The starting design is a 69-residue minibinder that lays two helices against a mostly helical surface of NrdR, a bacterial transcriptional repressor. All structures and binding changes described here come from computation, and none has been observed in an experiment.

Target: MRCPSCSFGSSKVVDSRMSNANNSIRRRRECESCKFRFTTFERLQSTNFFVKKRNGSTEPYDRDKLEKGILLSCVKRPIDTGKIKENLNELEEKWGREQTVSTQKIGKEVLTMLKELDRVAFIRFASVYRDFEDLESFETEVKKLLNE

Starting binder: SRVRRYLARAQNLIKALEEFKAVVEEALKDAKKNDNPDEIKEFQGIIKWLDKQIARKKELERQLKARLA

The predicted pose of the binder on its target:
């Protein structure tokens, strides 16, 4: 970890404390070259799991993609983005223990989070990120069956 | 049978759409009470879209039931 003052690559930990959510560790560090003291936060990286799409394909979990989608639902809403990030960190810890998580489960748990934070954000996310994309595909399948 | 499986899926989709519509209708009531015109317009649009989807799935349900008759 590079010192923010002198860019030296080595520092020692002089203090460690758990966060309130018990999902990160706040560390006070001292640069071994210039003795500058700075603070870092460490958390379990729970983003090395895979997402199973409805069509059966899998892809690596992409925190940035999901977070951007959530924040779009929160546009012009009085929501603390720090609280969104904190809640998402907690969900990711849970998901990371499963190695593969379905898109449906991710969407459902994000909806549960938003329901507690802001009704409008919840409705926006639900209208876009529920599994309603299948509505037109389903209609096509049924029409094919009925036209046999 | 495939027809019965599709009928069950249609019925489940209709139920889910109607439950979500009820949630949006409650939010619309609150937006009207608070005189929030932007939220009123947004929720009315979502309800219109839901009504369209519900009507489409109910028509599919009717057709599937007719095939089983």
């Amino acid at each position: 970890m590079r010192c923010p003052s002198c860019s030296f690559g080595s520092s020692k930990v002089v203090d460690s404390r758990m966060s309130n959510a018990n999902n990160s560790i706040r560390r006070r560090r001292e640069c071994e070259s210039c003795k500058f003291r700075f603070t870092t936060f460490e958390r379990l990286q729970s983003t090395n799991f895979f997402v199973k799409k409805r069509n059966g394909s899998t892809e690596p979990y992409d925190r940035d993609k999901l977070e951007k989608g959530i924040l779009l639902s929160c546009v012009k809403r009085p929501i603390d983005t720090g609280k969104i990030k904190e809640n998402l960190n907690e969900l990711e810890e849970k998901w990371g223990r499963e190695q593969t998580v379905s898109t449906q489960k991710i969407g459902k748990e994000v909806l549960t989070m938003l329901k507690e934070l802001d009704r409008v954000a919840f409705i926006r996310f639900a209208s876009v990120y529920r599994d309603f994309e299948d509505l037109e595909s389903f209609e096509t399948e049924v029409k094919k069956l009925l036209n046999e | 049978s495939r027809v019965r499986r599709y009928l069950a899926r249609a019925q489940n989709l209709i139920k889910a759409l109607e439950e979500f519509k009820a949630v949006v209708e409650e939010a619309l009531k609150d937006a009207k009470k608070n005189d929030n015109p932007d939220e009123i317009k947004e929720f009315q649009g979502i309800i219109k879209w839901l009504d369209k989807q519900i009507a489409r799935k109910k028509e599919l349900e009717r057709q599937l039931k007719a095939r089983l008759a």

Along the binder's first helix, Y6, A10 and L13 gather around the target's F138, while F20 rests against I123, A126 and S127. On the second helix, F43 covers the target's V120 and I123, W49 meets F132 and L135, and L60 and L64 reach V142. Salt bridges include binder D30 to target R119, E39 to R77, E42 to R124 and K57 to E139. Throughout, residues numbered up to 69 are the binder's, and higher numbers are the target's.

## Variant 1: K33R + W49R

K33R + W49R is expected to enhance affinity over the starting design. Position 33 has no lasting contact with the target as either lysine or arginine. W49 lay against the target's F132 and L135, whereas R49 only grazes S127. Giving up aromatic packing would usually be a cost, so the contacts do not explain the gain. Both mutations are carried forward.

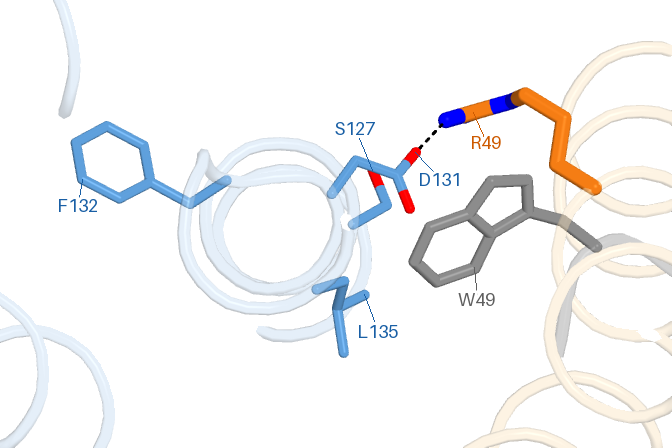
W49R near the target's S127, D131, F132 and L135, with the old side chain in gray, the new one in orange and target residues in blue. Dashes in these pictures mark polar contacts in a single prediction; some don't hold up in repeat predictions, and the text doesn't count them.

## Variant 2: Y6K + L13E

The calculation disfavors Y6K + L13E relative to the best design so far. Y6 spanned the target's F138, E141, V142 and L145, and L13 touched L135 and F138. Neither replacement holds a contact, the binder shifts, and its R9 loses both F138 and a salt bridge to E141. Two charged side chains probably make poor cover for this largely hydrophobic patch.

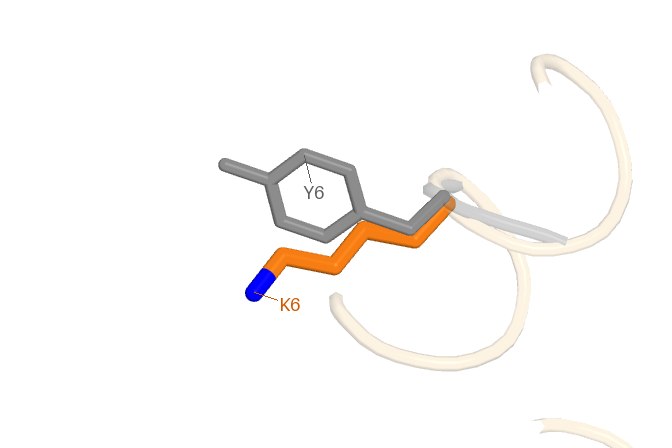
Y6K, with the old binder laid onto the new pose and no target residue close enough to be drawn.

## Variant 3: F20K + D38E

F20K + D38E is expected to reduce affinity sharply. The F20 ring lay across the target's I123, A126, S127 and R130, and lysine offers only a hydrogen bond to the backbone of A126. Position 38 stays out of the interface before and after, which makes the lost ring the likelier cause. A new salt bridge from binder R56 to target E136 does not make up the difference.

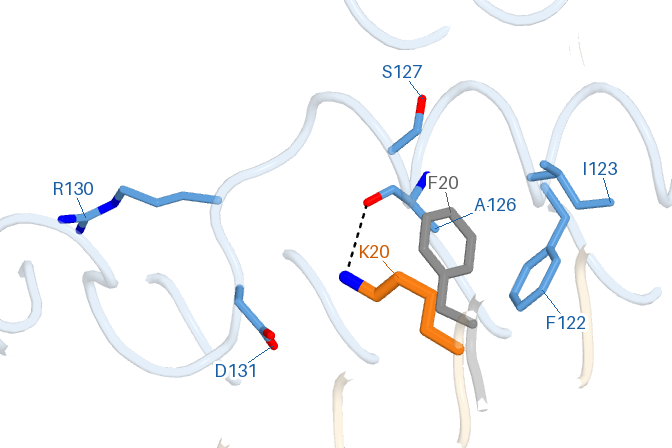
F20K among the target's F122, I123, A126, S127, R130 and D131.

## Variant 4: E42K + R49E

With E42K + R49E, the calculation strongly disfavors the design. E42 lay along the target's R124 and formed a salt bridge with it, while R49 just brushed S127. The variant cannot be placed reliably on the target, so its contacts are unknown. Lysine facing R124 would turn attraction into repulsion, a plausible cause, though the charge reversal at 49 may also contribute.

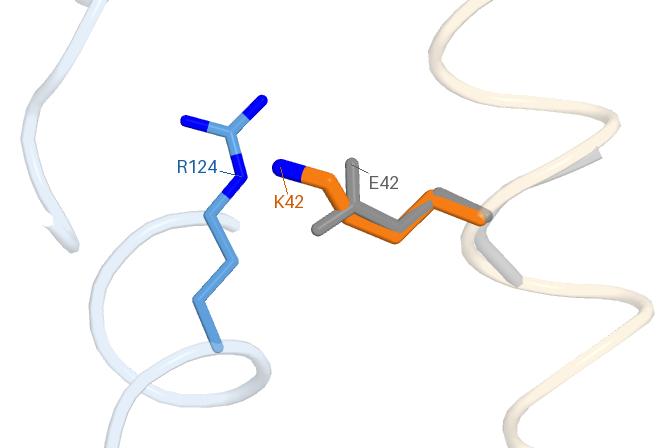
E42K beside the target's R124, with the variant laid onto the earlier design's pose.

## Variant 5: V24Q + E42D

A large drop in affinity is expected for V24Q + E42D. Again the model finds no convincing way to seat the binder. Aspartate keeps the negative charge but is one carbon shorter, and may not engage the target's R124 as glutamate does. V24 sat at the edge of the target's I123, where a longer, polar glutamine could also be disruptive.

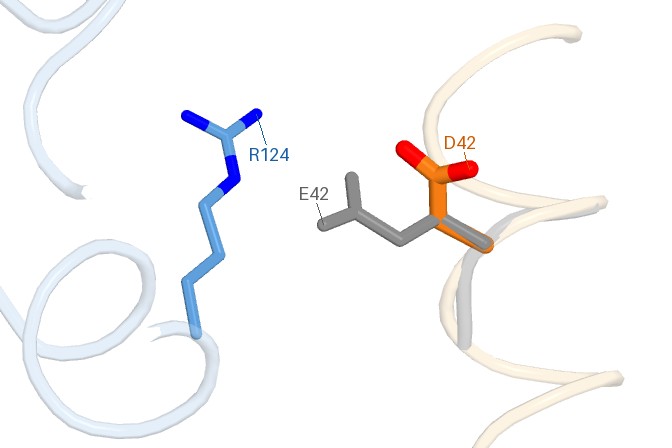
E42D and the target's R124, shown by laying the variant onto the earlier design's pose.

## Variant 6: E39L + Q53D

E39L + Q53D is favored by the calculation. Position 39 trades its salt bridge with the target's R77 for hydrophobic contact with V120, which binder F43 also touches. Q53 skimmed the target's L135, and D53 sits near the like-charged D131, hardly an obvious benefit. The leucine looks the more likely source of the gain, although it is not tested alone. Both mutations join the best design so far.

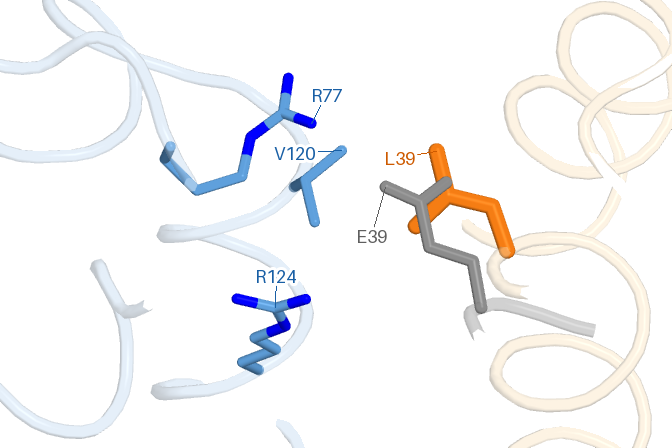
E39L with the target's R77, V120 and R124.

## Variant 7: E42A + K57V

Affinity is expected to fall with E42A + K57V. Alanine gives up both the salt bridge and the packing against the target's R124. V57 still touches L135 but loses the lysine's contact with F138 and its salt bridge to E139, and binder L13 also slips off F138. Either mutation could be responsible, but every variant that replaces E42 fares worse, suggesting that glutamate's charge and length suit this spot.

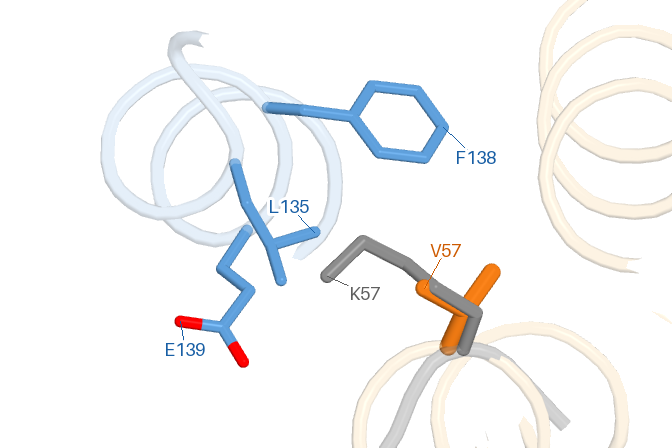
K57V beside the target's L135, F138 and E139.

## Variant 8: F20E + R56Y

The calculation strongly disfavors F20E + R56Y. E20 forms a salt bridge with the target's R130 and still touches A126, but no longer covers I123 or S127. Y56 replaces a salt bridge to E139 with packing against that residue and a hydrogen bond to K143. Binder D53 also ends up near the like-charged E139, and K57 leaves F138. Taken with F20K, this suggests that neither charge can substitute for a broad hydrophobic ring at position 20.

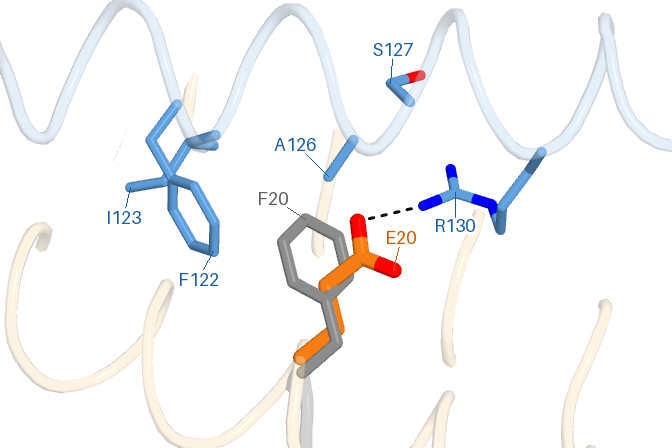
F20E facing the target's F122, I123, A126, S127 and R130.

## Variant 9: L17N + V23I

L17N + V23I is expected to enhance affinity. In the best design so far, L17 has no persistent partner, and asparagine gains a hydrogen bond to the target's R130. The extra carbon of I23 extends its contact from I123 to F122 as well. Both additions flank binder F20 and leave it in place, though their separate contributions are unknown. The pair is kept, and this variant becomes the best design so far.

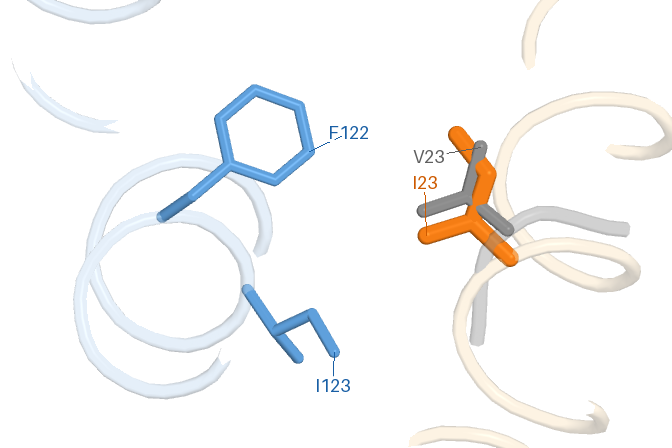
V23I against the target's F122 and I123.

## Variant 10: I23Q + I46S

I23Q + I46S is disfavored by the calculation. Q23 still reaches the target's F122 but loses I123, and the small S46 gives up the isoleucine's contact with S127. Binder E42 also stops packing against R124. Both mutations replace a hydrophobic side chain with a polar one along the same target helix, which probably loosens the fit.

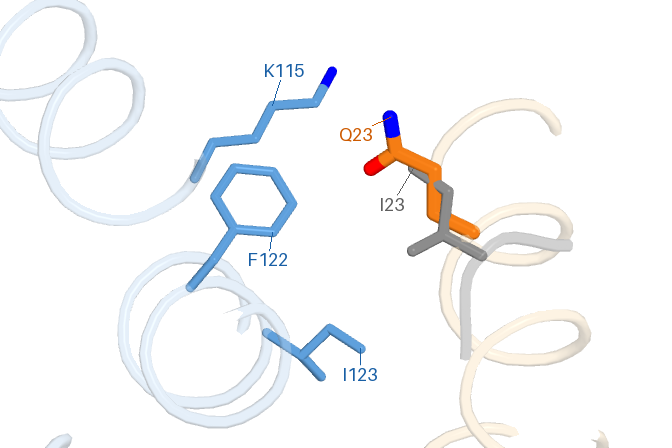
I23Q near the target's K115, F122 and I123.

## Variant 11: Y6Q + I23V

Y6Q + I23V leaves the expected affinity about the same and is not kept. Q6 retains the target's V142 and L145 but loses F138 and E141, and V23 touches only I123. Elsewhere, binder K57 gains a salt bridge to E139 and L64 meets L146, possibly compensating. Neither an aromatic ring at 6 nor the extra carbon at 23 appears essential.

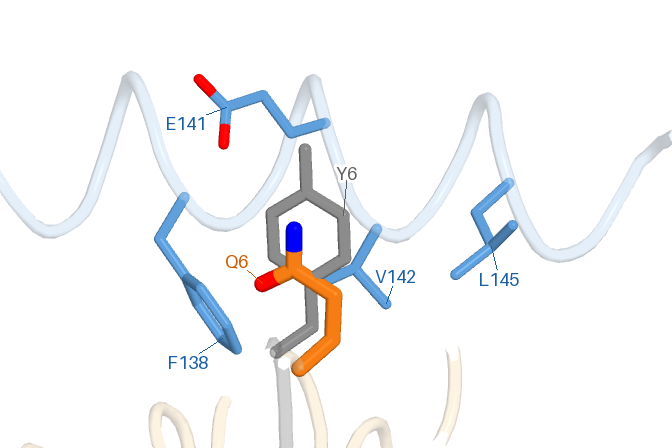
Y6Q with the target's F138, E141, V142 and L145.

## Variant 12: A16Q + D53T

The calculation has no real preference for or against A16Q + D53T. Position 16 only brushes the target's R130 with either side chain. Threonine removes the negative charge that D53 now holds near the target's D134, and makes no lasting contact itself. That relief brings no net gain, hinting that the repulsion is mild. The best design so far stays unchanged.

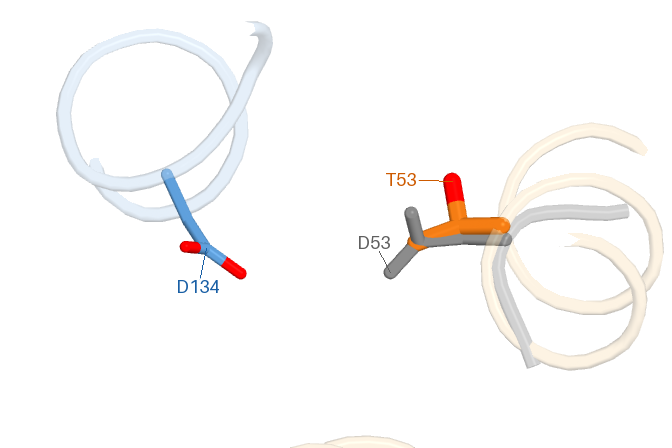
D53T near the target's D134.

## Variant 13: Y6F + D30N

Little change in affinity is expected from Y6F + D30N. Phenylalanine covers the same target residues as tyrosine, F138, E141, V142 and L145, so the hydroxyl seems dispensable. N30 loses the salt bridge to R119 and merely grazes it, and binder A27 loses touch with that arginine too. This salt bridge apparently adds little. Neither mutation is kept.

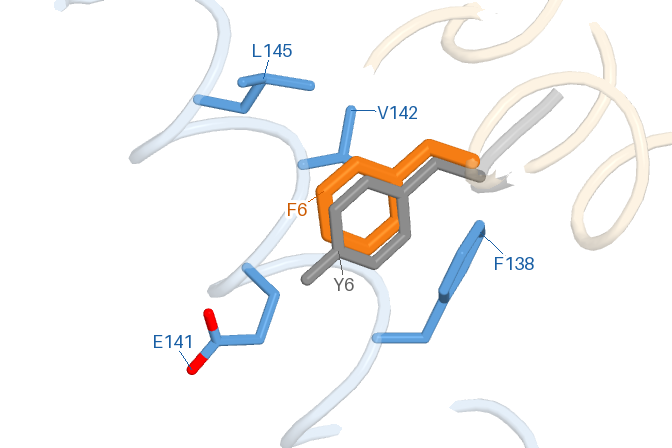
Y6F against the target's F138, E141, V142 and L145.

## Variant 14: L13I + A27D

L13I + A27D is expected to reduce affinity greatly. I13 touches the target's F138 just as leucine did. D27 gains a salt bridge to R119 and presses against I123, while binder I23 loses F122 and I123, and V24 loses I123 as well. A larger, charged residue at 27 probably disrupts this hydrophobic cluster, though an effect of the isoleucine cannot be excluded.

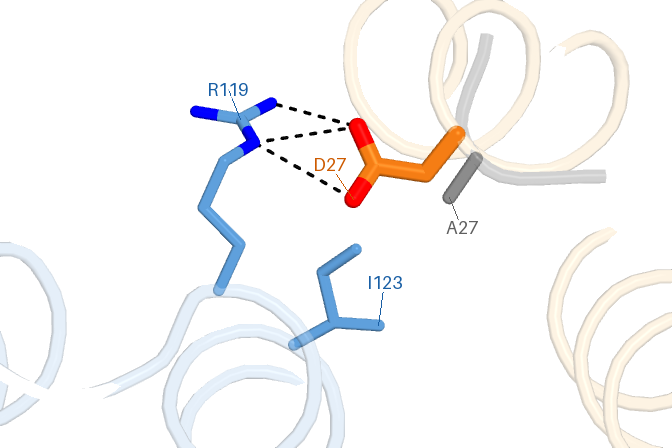
A27D beside the target's R119 and I123.

## Variant 15: A10M + R56H

The calculation is indifferent to A10M + R56H, so the pair is left behind. Methionine reaches beyond the target's F138 to V142, and histidine turns the salt bridge with E139 into a hydrogen bond. Nearby, binder K57 gains E139 and L64 gains L146, while R2 loses L145 and L60 loses F138. The surface seems to accommodate a larger residue at 10 by redistributing its contacts.

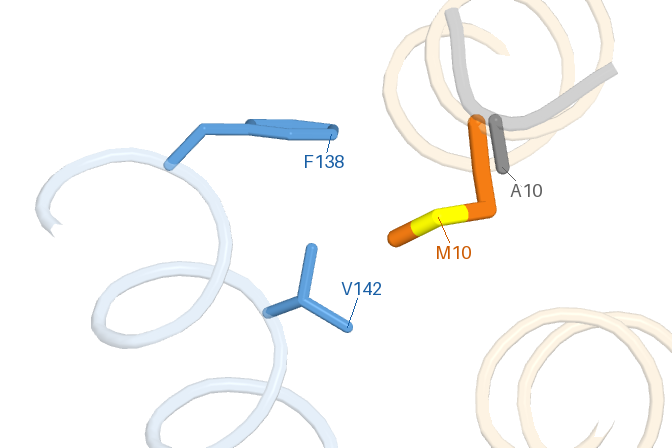
A10M with the target's F138 and V142.

## Variant 16: D53M + L60F

With D53M + L60F, expected affinity holds roughly steady. M53 removes the like-charge pairing with the target's D134 and leans against R130. F60 keeps E139 and V142 and adds K143 and L146, but lets go of F138. Binder Y6 also loses F138, L64 loses V142 and R2 loses L145, so the added bulk may displace as much as it contributes. These mutations are not adopted.

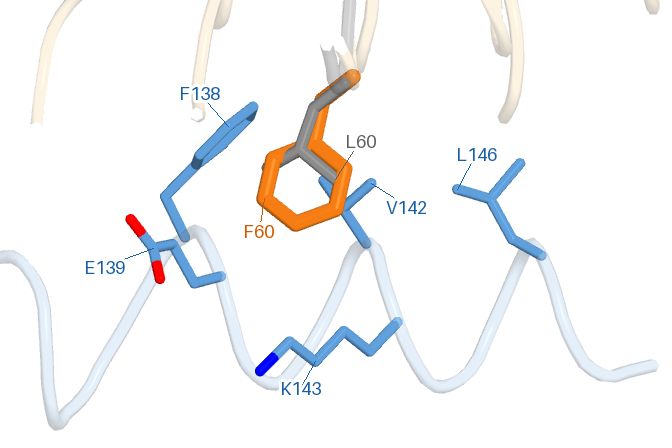
L60F among the target's F138, E139, V142, K143 and L146.

## Variant 17: Y6F + A27G

The calculation disfavors Y6F + A27G. F6 again preserves the tyrosine's packing, while G27 only skims the target's R119 and I123, where alanine sat firmly against R119. Since Y6F was tolerated alongside D30N, glycine is the likelier cause: it removes a packing methyl group and tends to destabilize helices. Together with A27D, this points to alanine being a good size here.

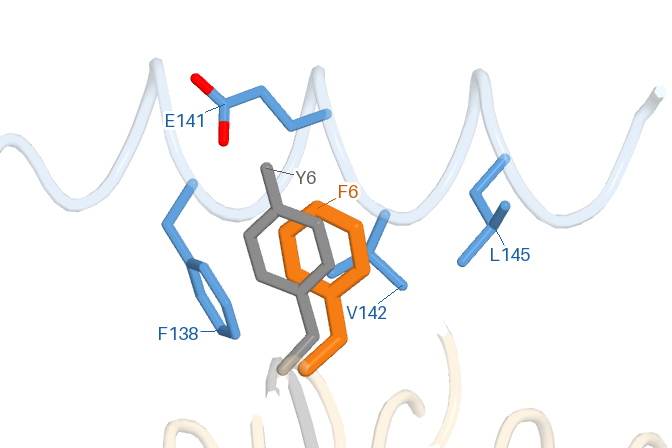
Y6F over the target's F138, E141, V142 and L145.

## Variant 18: F43L + R56L

F43L + R56L is expected to make little difference to affinity and is not kept. L43 holds the target's I123 but loses V120, which binder L39 also covers. L56 rests against E139 without the arginine's salt bridge, and binder I23 picks up R119. A smaller hydrophobic residue seems adequate at 43, and position 56 does not appear to need its charge.

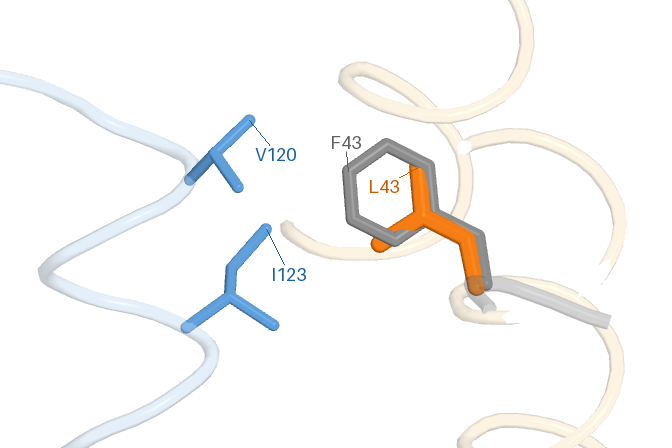
F43L next to the target's V120 and I123.

## What the target wants

The best design overall is variant 9, which carries L17N + V23I + K33R + E39L + W49R + Q53D and is expected to bind far more strongly than the starting design.

Final binder: SRVRRYLARAQNLIKANEEFKAIVEEALKDAKRNDNPDLIKEFQGIIKRLDKDIARKKELERQLKARLA

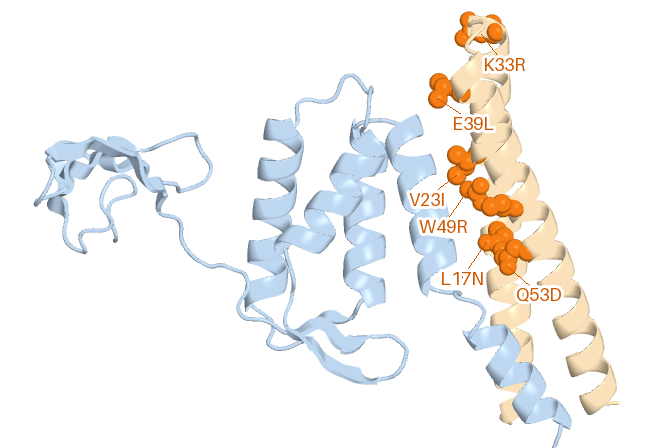
The whole final complex, with the target in pale blue, the binder in pale orange and the side chains that differ from the start as orange spheres.

Because the mutations came in pairs, preferences at single positions are inferences. The predictions most clearly favor hydrophobic cover for the target's helical stretch from V120 to S127: an aromatic ring at binder position 20, supported by nonpolar residues at 23, 24, 39, 43 and 46, with a compact alanine at 27. Beside that patch, they favor glutamate at 42 to pair with the target's R124, and the best design adds an asparagine at 17 that hydrogen-bonds to R130.

The second patch, around the target's F138, V142, L145 and L146, is covered by binder positions 6, 10, 13, 60 and 64. Here the predictions allow various uncharged side chains, including phenylalanine or glutamine at 6, methionine at 10 and phenylalanine at 60. Positions 30, 53 and 56 can lose their charges at little expected cost.

The predictions argue against a charge at 20, aspartate or glycine at 27, replacing E42, making 23 and 46 polar together, and placing charges at both 6 and 13. On this surface, they do not favor a new salt bridge that comes at the price of the hydrophobic packing around I123.